Target, the HTH-type transcriptional regulator PuuR from Planctomycetaceae (possibly a single domain): MTTIEEKFGKIVRQLREQQGHSQEGFASLAGVHRTYMSSIERGKVQVSIHVAQKLADALGMPLSKVFAQLEKLP

Starting nanobody (VHH), numbered sequentially along its chain: QVQLVESGGGLVQAGGSLRLSCAVSGRISSRYLMGWFRQAPGKEREFVAGILWSSGNSYVADSAKGRFTISRDNAKNSVYLQMDSLKPEDTALYYCAALERGGGARITSASVYDYWGQGTQVTVSS

Modelled complex:
Amino acid sequence: MTTIEEKFGKIVRQLREQQGHSQEGFASLAGVHRTYMSSIERGKVQVSIHVAQKLADALGMPLSKVFAQLEKLP
Amino acid sequence: QVQLVESGGGLVQAGGSLRLSCAVSGRISSRYLMGWFRQAPGKEREFVAGILWSSGNSYVADSAKGRFTISRDNAKNSVYLQMDSLKPEDTALYYCAALERGGGARITSASVYDYWGQGTQVTVSS
């Protein structure tokens, strides 16, 4: 079963790639370390609401829209 | 409404430095991303760097990484582009731009930005 961390990481990665960001550049824009960003995208860490908001800010999207897309995953 | 006025362009020799300023008038909310773009003759506008107004976190294009730094000053309502180690290929008209966030836009695409300055010319001689 795909975990919520895996779904969240997948959606963040997909959105980042659609926006043309490298993982390192996006981590800089979000204010997180690049290795932490890698772990987030691979679903290897549980992110706080605070970190999720920082990622949404870097994506330029409301956090609610990020979760709406996540909920469309199988 | 947001109005953007760039300054600080000029003629500089290769290896030199310039600091561009963008004075922002009007309301800037925490939702804005500010960016610098450049356009060389015969080319499309190219993203150089962006900064989130809320946090000051930034993203610099690969062509400028290690040489250019974007910053902002809340008190002066201004954005800066520090350009070091300038090369002739950096010669371009440099634009400050503002993007009101909300739709997850590709920040490297000029077409998504809501407000633009008139540009300031940077010319790097060899």
């Amino acid at each position: 079963m795909t975990t919520i961390e895996e779904k969240f990481g997948k959606i963040v990665r997909q959105l980042r790639e659609q926006q043309g960001h490298s993982q390192e550049g996006f981590a800089s824009l979000a204010g997180v370390h690049r290795t932490y960003m890698s772990s987030i995208e691979r679903g290897k860490v549980q992110v706080s609401i605070h970190v999720a908001q920082k990622l949404a800010d870097a994506l330029g999207m409301p956090l609610s829209k990020v979760f709406a897309q996540l909920e469309k995953l199988p | 409404q947001v109005q953007l006025v760039e300054s600080g362009g000029g003629l500089v020799q290769a290896g030199g430095s310039l600091r561009l300023s963008c004075a922002v008038s009007g309301r800037i909310s925490s939702r804005y991303l500010m960016g610098w773009f450049r356009q060389a003759p015969g080319k499309e506008r190219e993203f150089v760097a962006g900064i989130l107004w809320s946090s000051g976190n930034s993203y610099v294009a690969d062509s400028a990484k290690g040489r250019f730094t974007i910053s902002r000053d809340n008190a002066k309502n201004s954005v800066y582009l520090q350009m070091d180690s300038l090369k002739p290929e950096d010669t371009a008209l440099y634009y400050c731009a503002a993007l009101e966030r909300g739709g997850g836009a590709r920040i490297t695409s000029a077409s998504v930005y809501d407000y633009w300055g008139q540009g300031t010319q940077v010319t790097v001689s060899s």

The site on the target comprised helical residues Q19, E24 to F26, S28 to A30 and D57 to L59, with loop residues G20 to S22, G31 and G60 to P62. The starting nanobody's CDR2 lay against target G25, S28 and L29, and its framework K65 formed a salt bridge with target E24. CDR3 reached target Q19, H21 and the backbone around D57 to G60.

All structures were computed, and each change was judged from the predicted quality of the interface, with nothing measured. Each mutant carried one replacement in the nanobody and was compared with the reference, the best design up to that point.

R101N, in CDR3, ranked lower than the starting design. The arginine had hydrogen-bonded to the backbone of target D57 and A58 and packed against G60. The mutant had no reliable pose, but asparagine, shorter and uncharged, plausibly could not reach the same backbone groups.

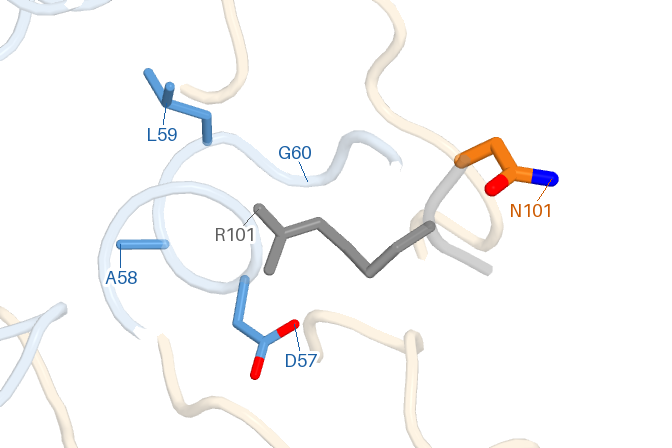
R101N beside target D57 to G60, with the old side chain gray, the new one orange and target residues blue, as in all close-ups. Dashes in these pictures mark polar contacts in a single prediction; a bond that most other predictions lack is treated as absent in the text.

With R106S, also in CDR3, the modelled interface improved. Arginine had only rested against target Q19, whereas serine kept that contact and added a hydrogen bond to the Q19 backbone. A short hydroxyl side chain seemed better suited to this close approach. The mutant became the reference.

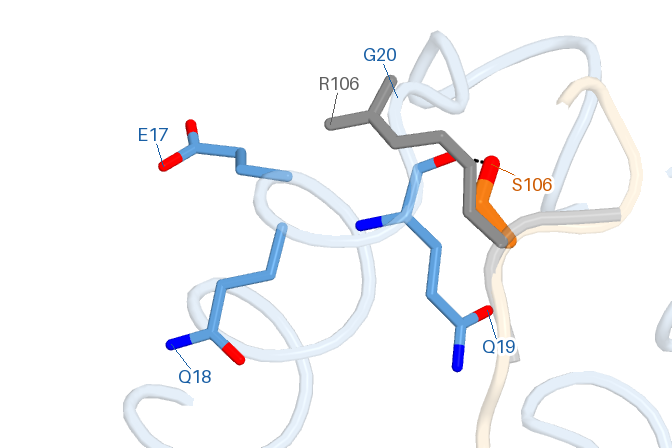
R106S with target E17, Q18, Q19 and G20.

N57T, in CDR2, was strongly disfavored by the calculation. Asparagine had both packed on target L29 and hydrogen-bonded to its backbone. No dependable pose emerged with threonine, which is also polar but branches earlier and may have been too short to do both jobs.

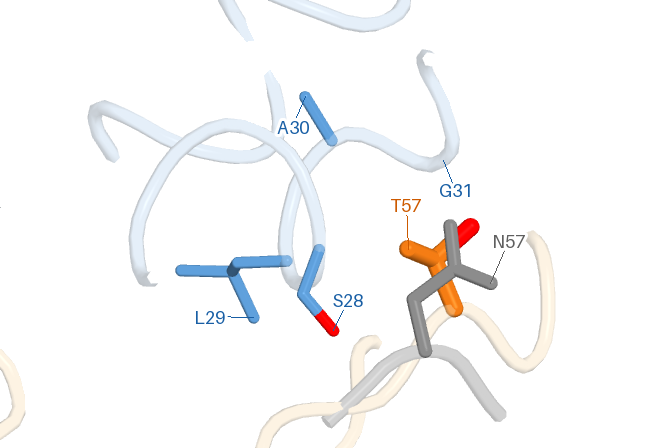
N57T with target S28 to G31.

S58N, at the next CDR2 position, ranked below the reference. The serine had used its main chain to hydrogen-bond with target S28 and the L29 backbone. Asparagine could in principle do the same, so these contacts did not explain the decline, and the mutant's placement was too uncertain to show more.

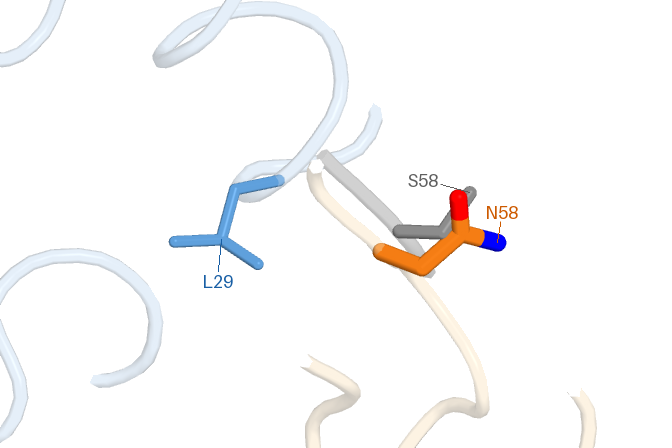
S58N beside target L29.

G102F, in CDR3, was expected to give a weaker binder. Glycine had made a backbone-to-backbone hydrogen bond with target G60, and phenylalanine instead packed against target L59 and G60. The nanobody also lost the bonds from R101 to the target D57 backbone and from G104 to target G60. The ring apparently gained surface contact at the cost of the loop's close backbone fit.

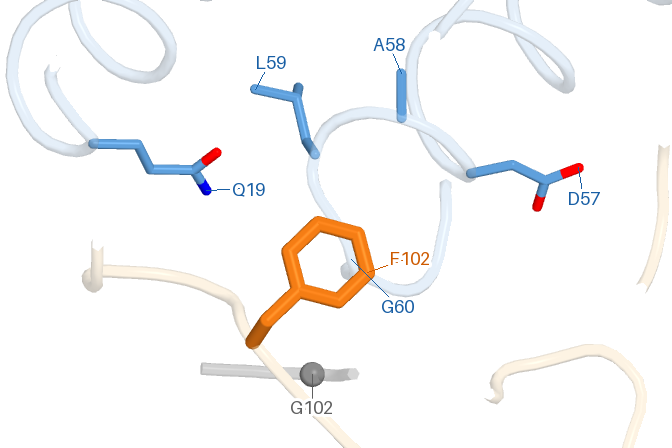
G102F with target Q19 and D57 to G60, the old binder laid onto the new pose.

The modelled interface deteriorated sharply with L52Y, in CDR2. Leucine had packed against target L29, a natural pairing of two aliphatic side chains. The mutant could not be placed with confidence; a larger, rigid ring with a polar tip may not have fitted that space.

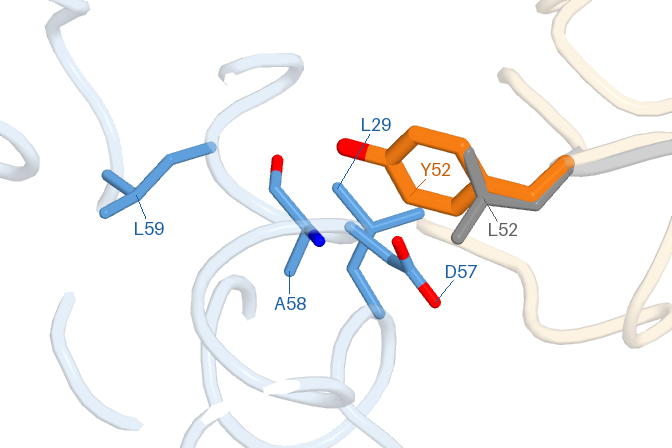
L52Y laid onto the earlier design's pose, with target L29 and D57 to L59.

A105N, in CDR3, ranked far higher. Alanine had only grazed target Q19, and asparagine made similarly faint contact with target Q19 and H21. The clearer gains lay elsewhere: nanobody Y59 formed a hydrogen bond to the target S22 backbone, and the main chain of nanobody I107 formed one to target H21. The benefit was therefore probably indirect, perhaps through the way the loop settled. A105N joined R106S in the reference.

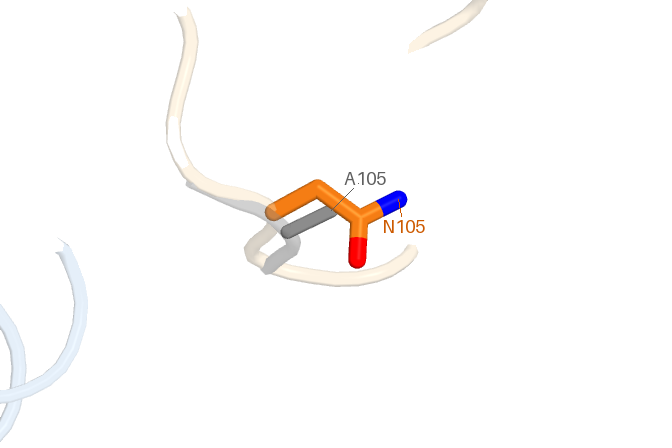
A105N, with no target residue close enough to be drawn.

L52V, in CDR2, fell far below the new reference and yielded no trustworthy pose. Valine kept the hydrophobic character of the leucine that had packed on target L29, but was a carbon shorter and branched nearer the backbone. Together with the tyrosine result, this suggested that shape mattered here as well as hydrophobicity.

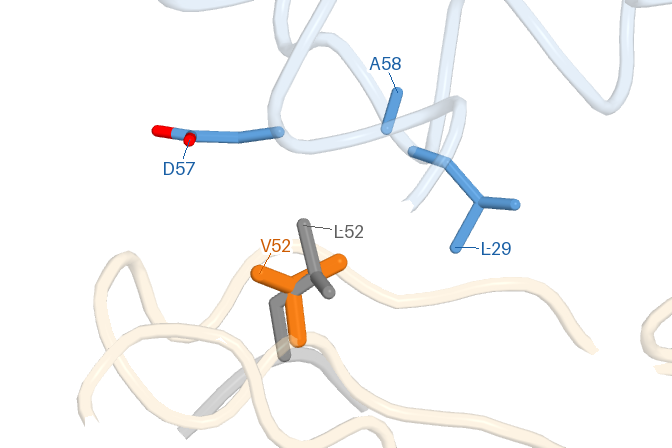
L52V with target L29, D57 and A58.

The calculation heavily disfavored Y59P, in CDR2. Tyrosine had spread across target H21, G25 and L29 while hydrogen-bonding to the S22 backbone. Proline offered neither the broad ring nor the hydroxyl, and might also have distorted the nanobody's strand. Without a credible pose, these causes could not be separated.

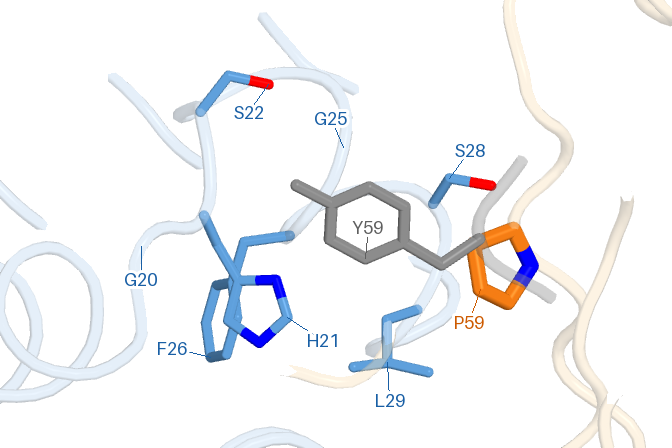
Y59P with target G20 to S22, G25, F26, S28 and L29.

S106I, in CDR3, was predicted to be a much weaker binder. Serine had packed on target Q19 and hydrogen-bonded to its backbone, a bond that an isoleucine side chain cannot make. The mutant's pose was unresolved, but serine's advantage over both arginine and isoleucine pointed to a preference for a small polar residue.

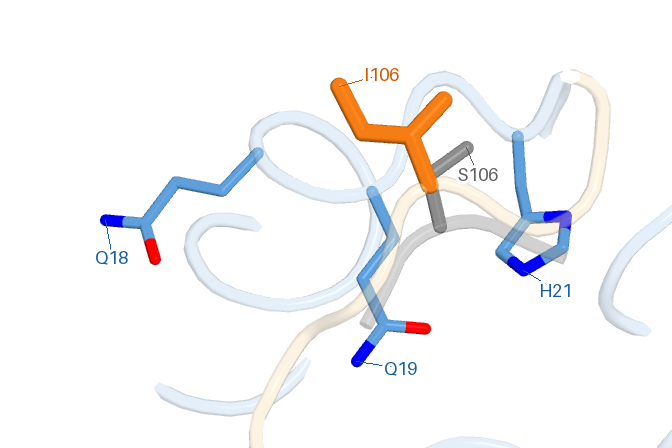
S106I with target Q18, Q19 and H21.

T108I, further along CDR3, was favored by the calculation. Threonine had just brushed target H21, and isoleucine lightly touched target Q19, G20 and H21. The larger nonpolar side chain may have covered a little more of the site's edge, though such faint contacts did not really account for the gain. The replacement was carried into the reference.

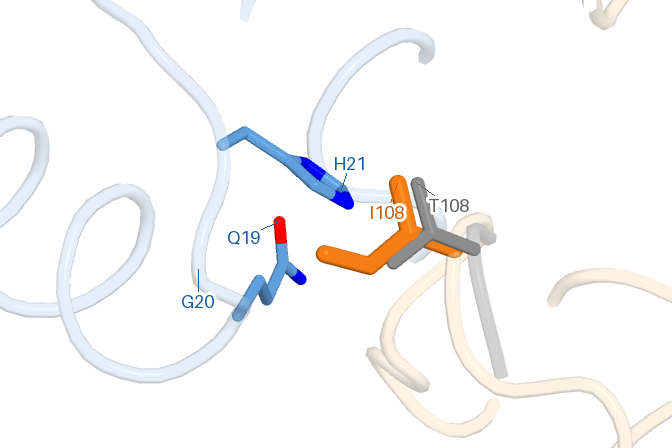
T108I with target Q19, G20 and H21.

R101T, in CDR3, ranked much lower. In this reference, the arginine hydrogen-bonded to the target A58 backbone and lay against G60. The threonine mutant found no convincing pose, consistent with a need for arginine's reach or its charged, hydrogen-bonding tip.

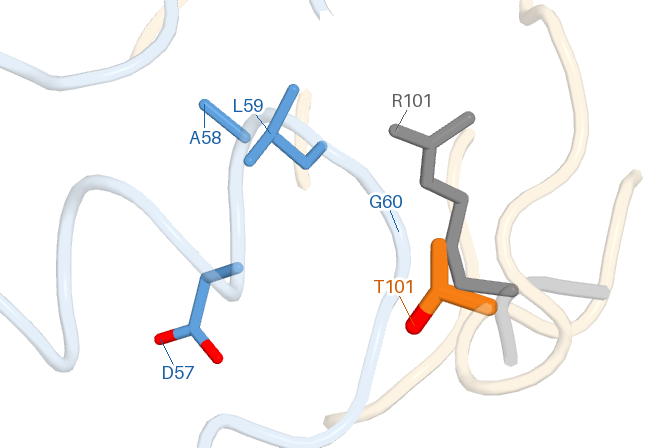
R101T with target D57 to G60.

With I107T, in CDR3, the modelled interface deteriorated markedly. Isoleucine had packed against target H21 and hydrogen-bonded to it through the main chain. Threonine retained the branching and the main-chain groups, so lost nonpolar bulk was the likelier cause, although no reliable pose was available to confirm it.

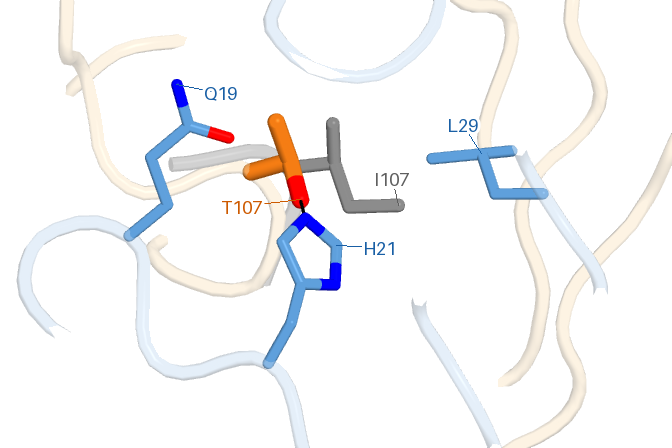
I107T with target Q19, H21 and L29.

R101N, now made in the reference carrying A105N, R106S and T108I, ranked far lower. It removed the arginine that had engaged target A58 and G60, and the pose was again uncertain. The gains elsewhere in CDR3 had evidently not made that long side chain dispensable.

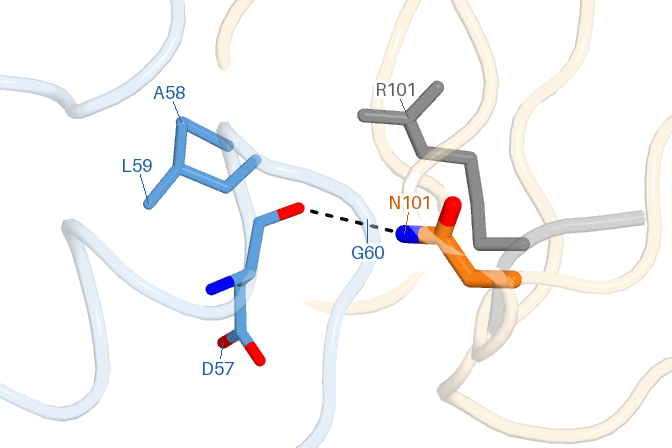
R101N with target D57, A58, L59 and G60.

L52G, in CDR2, was expected to bind far more weakly. Leucine had packed against target L29 and D57, while glycine made no consistent contact. Nanobody L33, in CDR1, also lost its packing on target L29, and a new hydrogen bond from nanobody R101 to the target L59 backbone did not compensate. Leucine at position 52 thus appeared to support a small hydrophobic cluster that larger and smaller replacements alike disturbed.

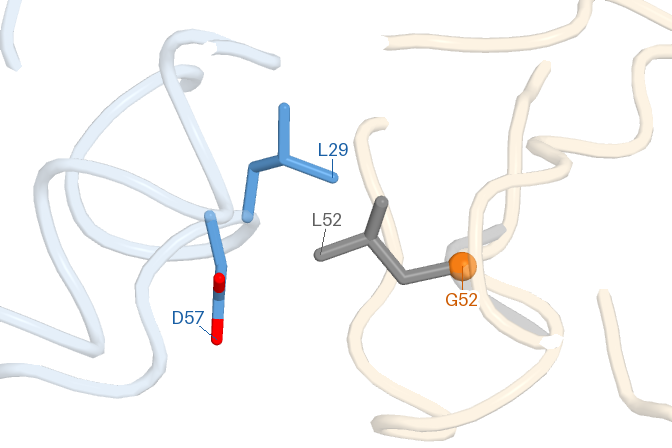
L52G with target L29 and D57.

G104I, in CDR3, was strongly disfavored. The glycine's main chain had bridged two parts of the site, hydrogen-bonding to target Q19 and to the G60 backbone. The mutant had no well-defined pose. A bulky, branched side chain probably either crowded the target or prevented a turn that glycine allowed.

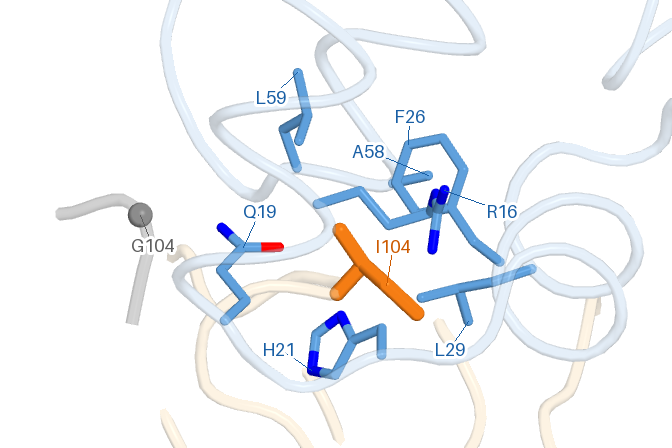
G104I laid onto the earlier design's pose, with target residues including Q19, H21, F26, L29, A58 and L59.

The best design carried A105N, R106S and T108I. It ranked far above the start, and its predicted interface was moderately confident.

Final nanobody: QVQLVESGGGLVQAGGSLRLSCAVSGRISSRYLMGWFRQAPGKEREFVAGILWSSGNSYVADSAKGRFTISRDNAKNSVYLQMDSLKPEDTALYYCAALERGGGNSIISASVYDYWGQGTQVTVSS

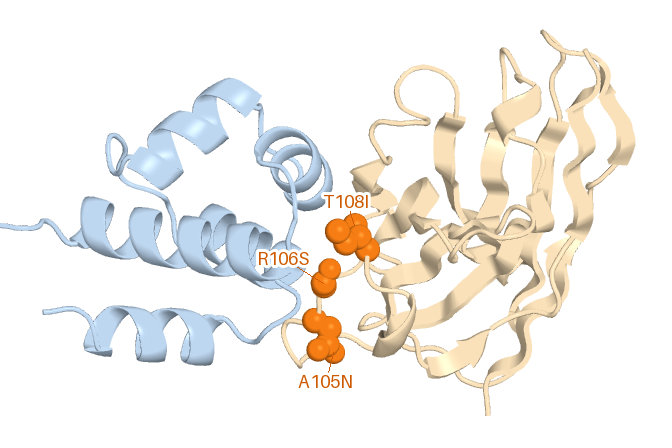
The whole final complex, with the target pale blue, the binder pale orange and side chains that differ from the start as orange spheres.

Overall, the predictions favored a binder that enclosed target L29 and hydrogen-bonded closely to the target's exposed backbone. Around target L29, they preferred leucine at nanobody position 52, asparagine at 57, serine at 58 and tyrosine at 59, with L33 adding packing. The salt bridge from nanobody K65 to target E24 was present in both the starting and final models, but its importance was untested.

In CDR3, the calculation favored a long arginine at 101 to reach target A58, followed by glycines that let the main chain lie against target G60; of these, G102 and G104 were tested. Near target Q19 and H21, it preferred a small hydroxyl side chain at 106 and nonpolar bulk at 107. The peripheral positions left room for improvement, with asparagine at 105 and isoleucine at 108 favored despite little direct contact. The changes to avoid, on these predictions, were shortening nanobody R101, adding bulk to the glycine stretch, resizing L52, putting proline at 59, and reversing the polar and nonpolar roles of positions 106 and 107.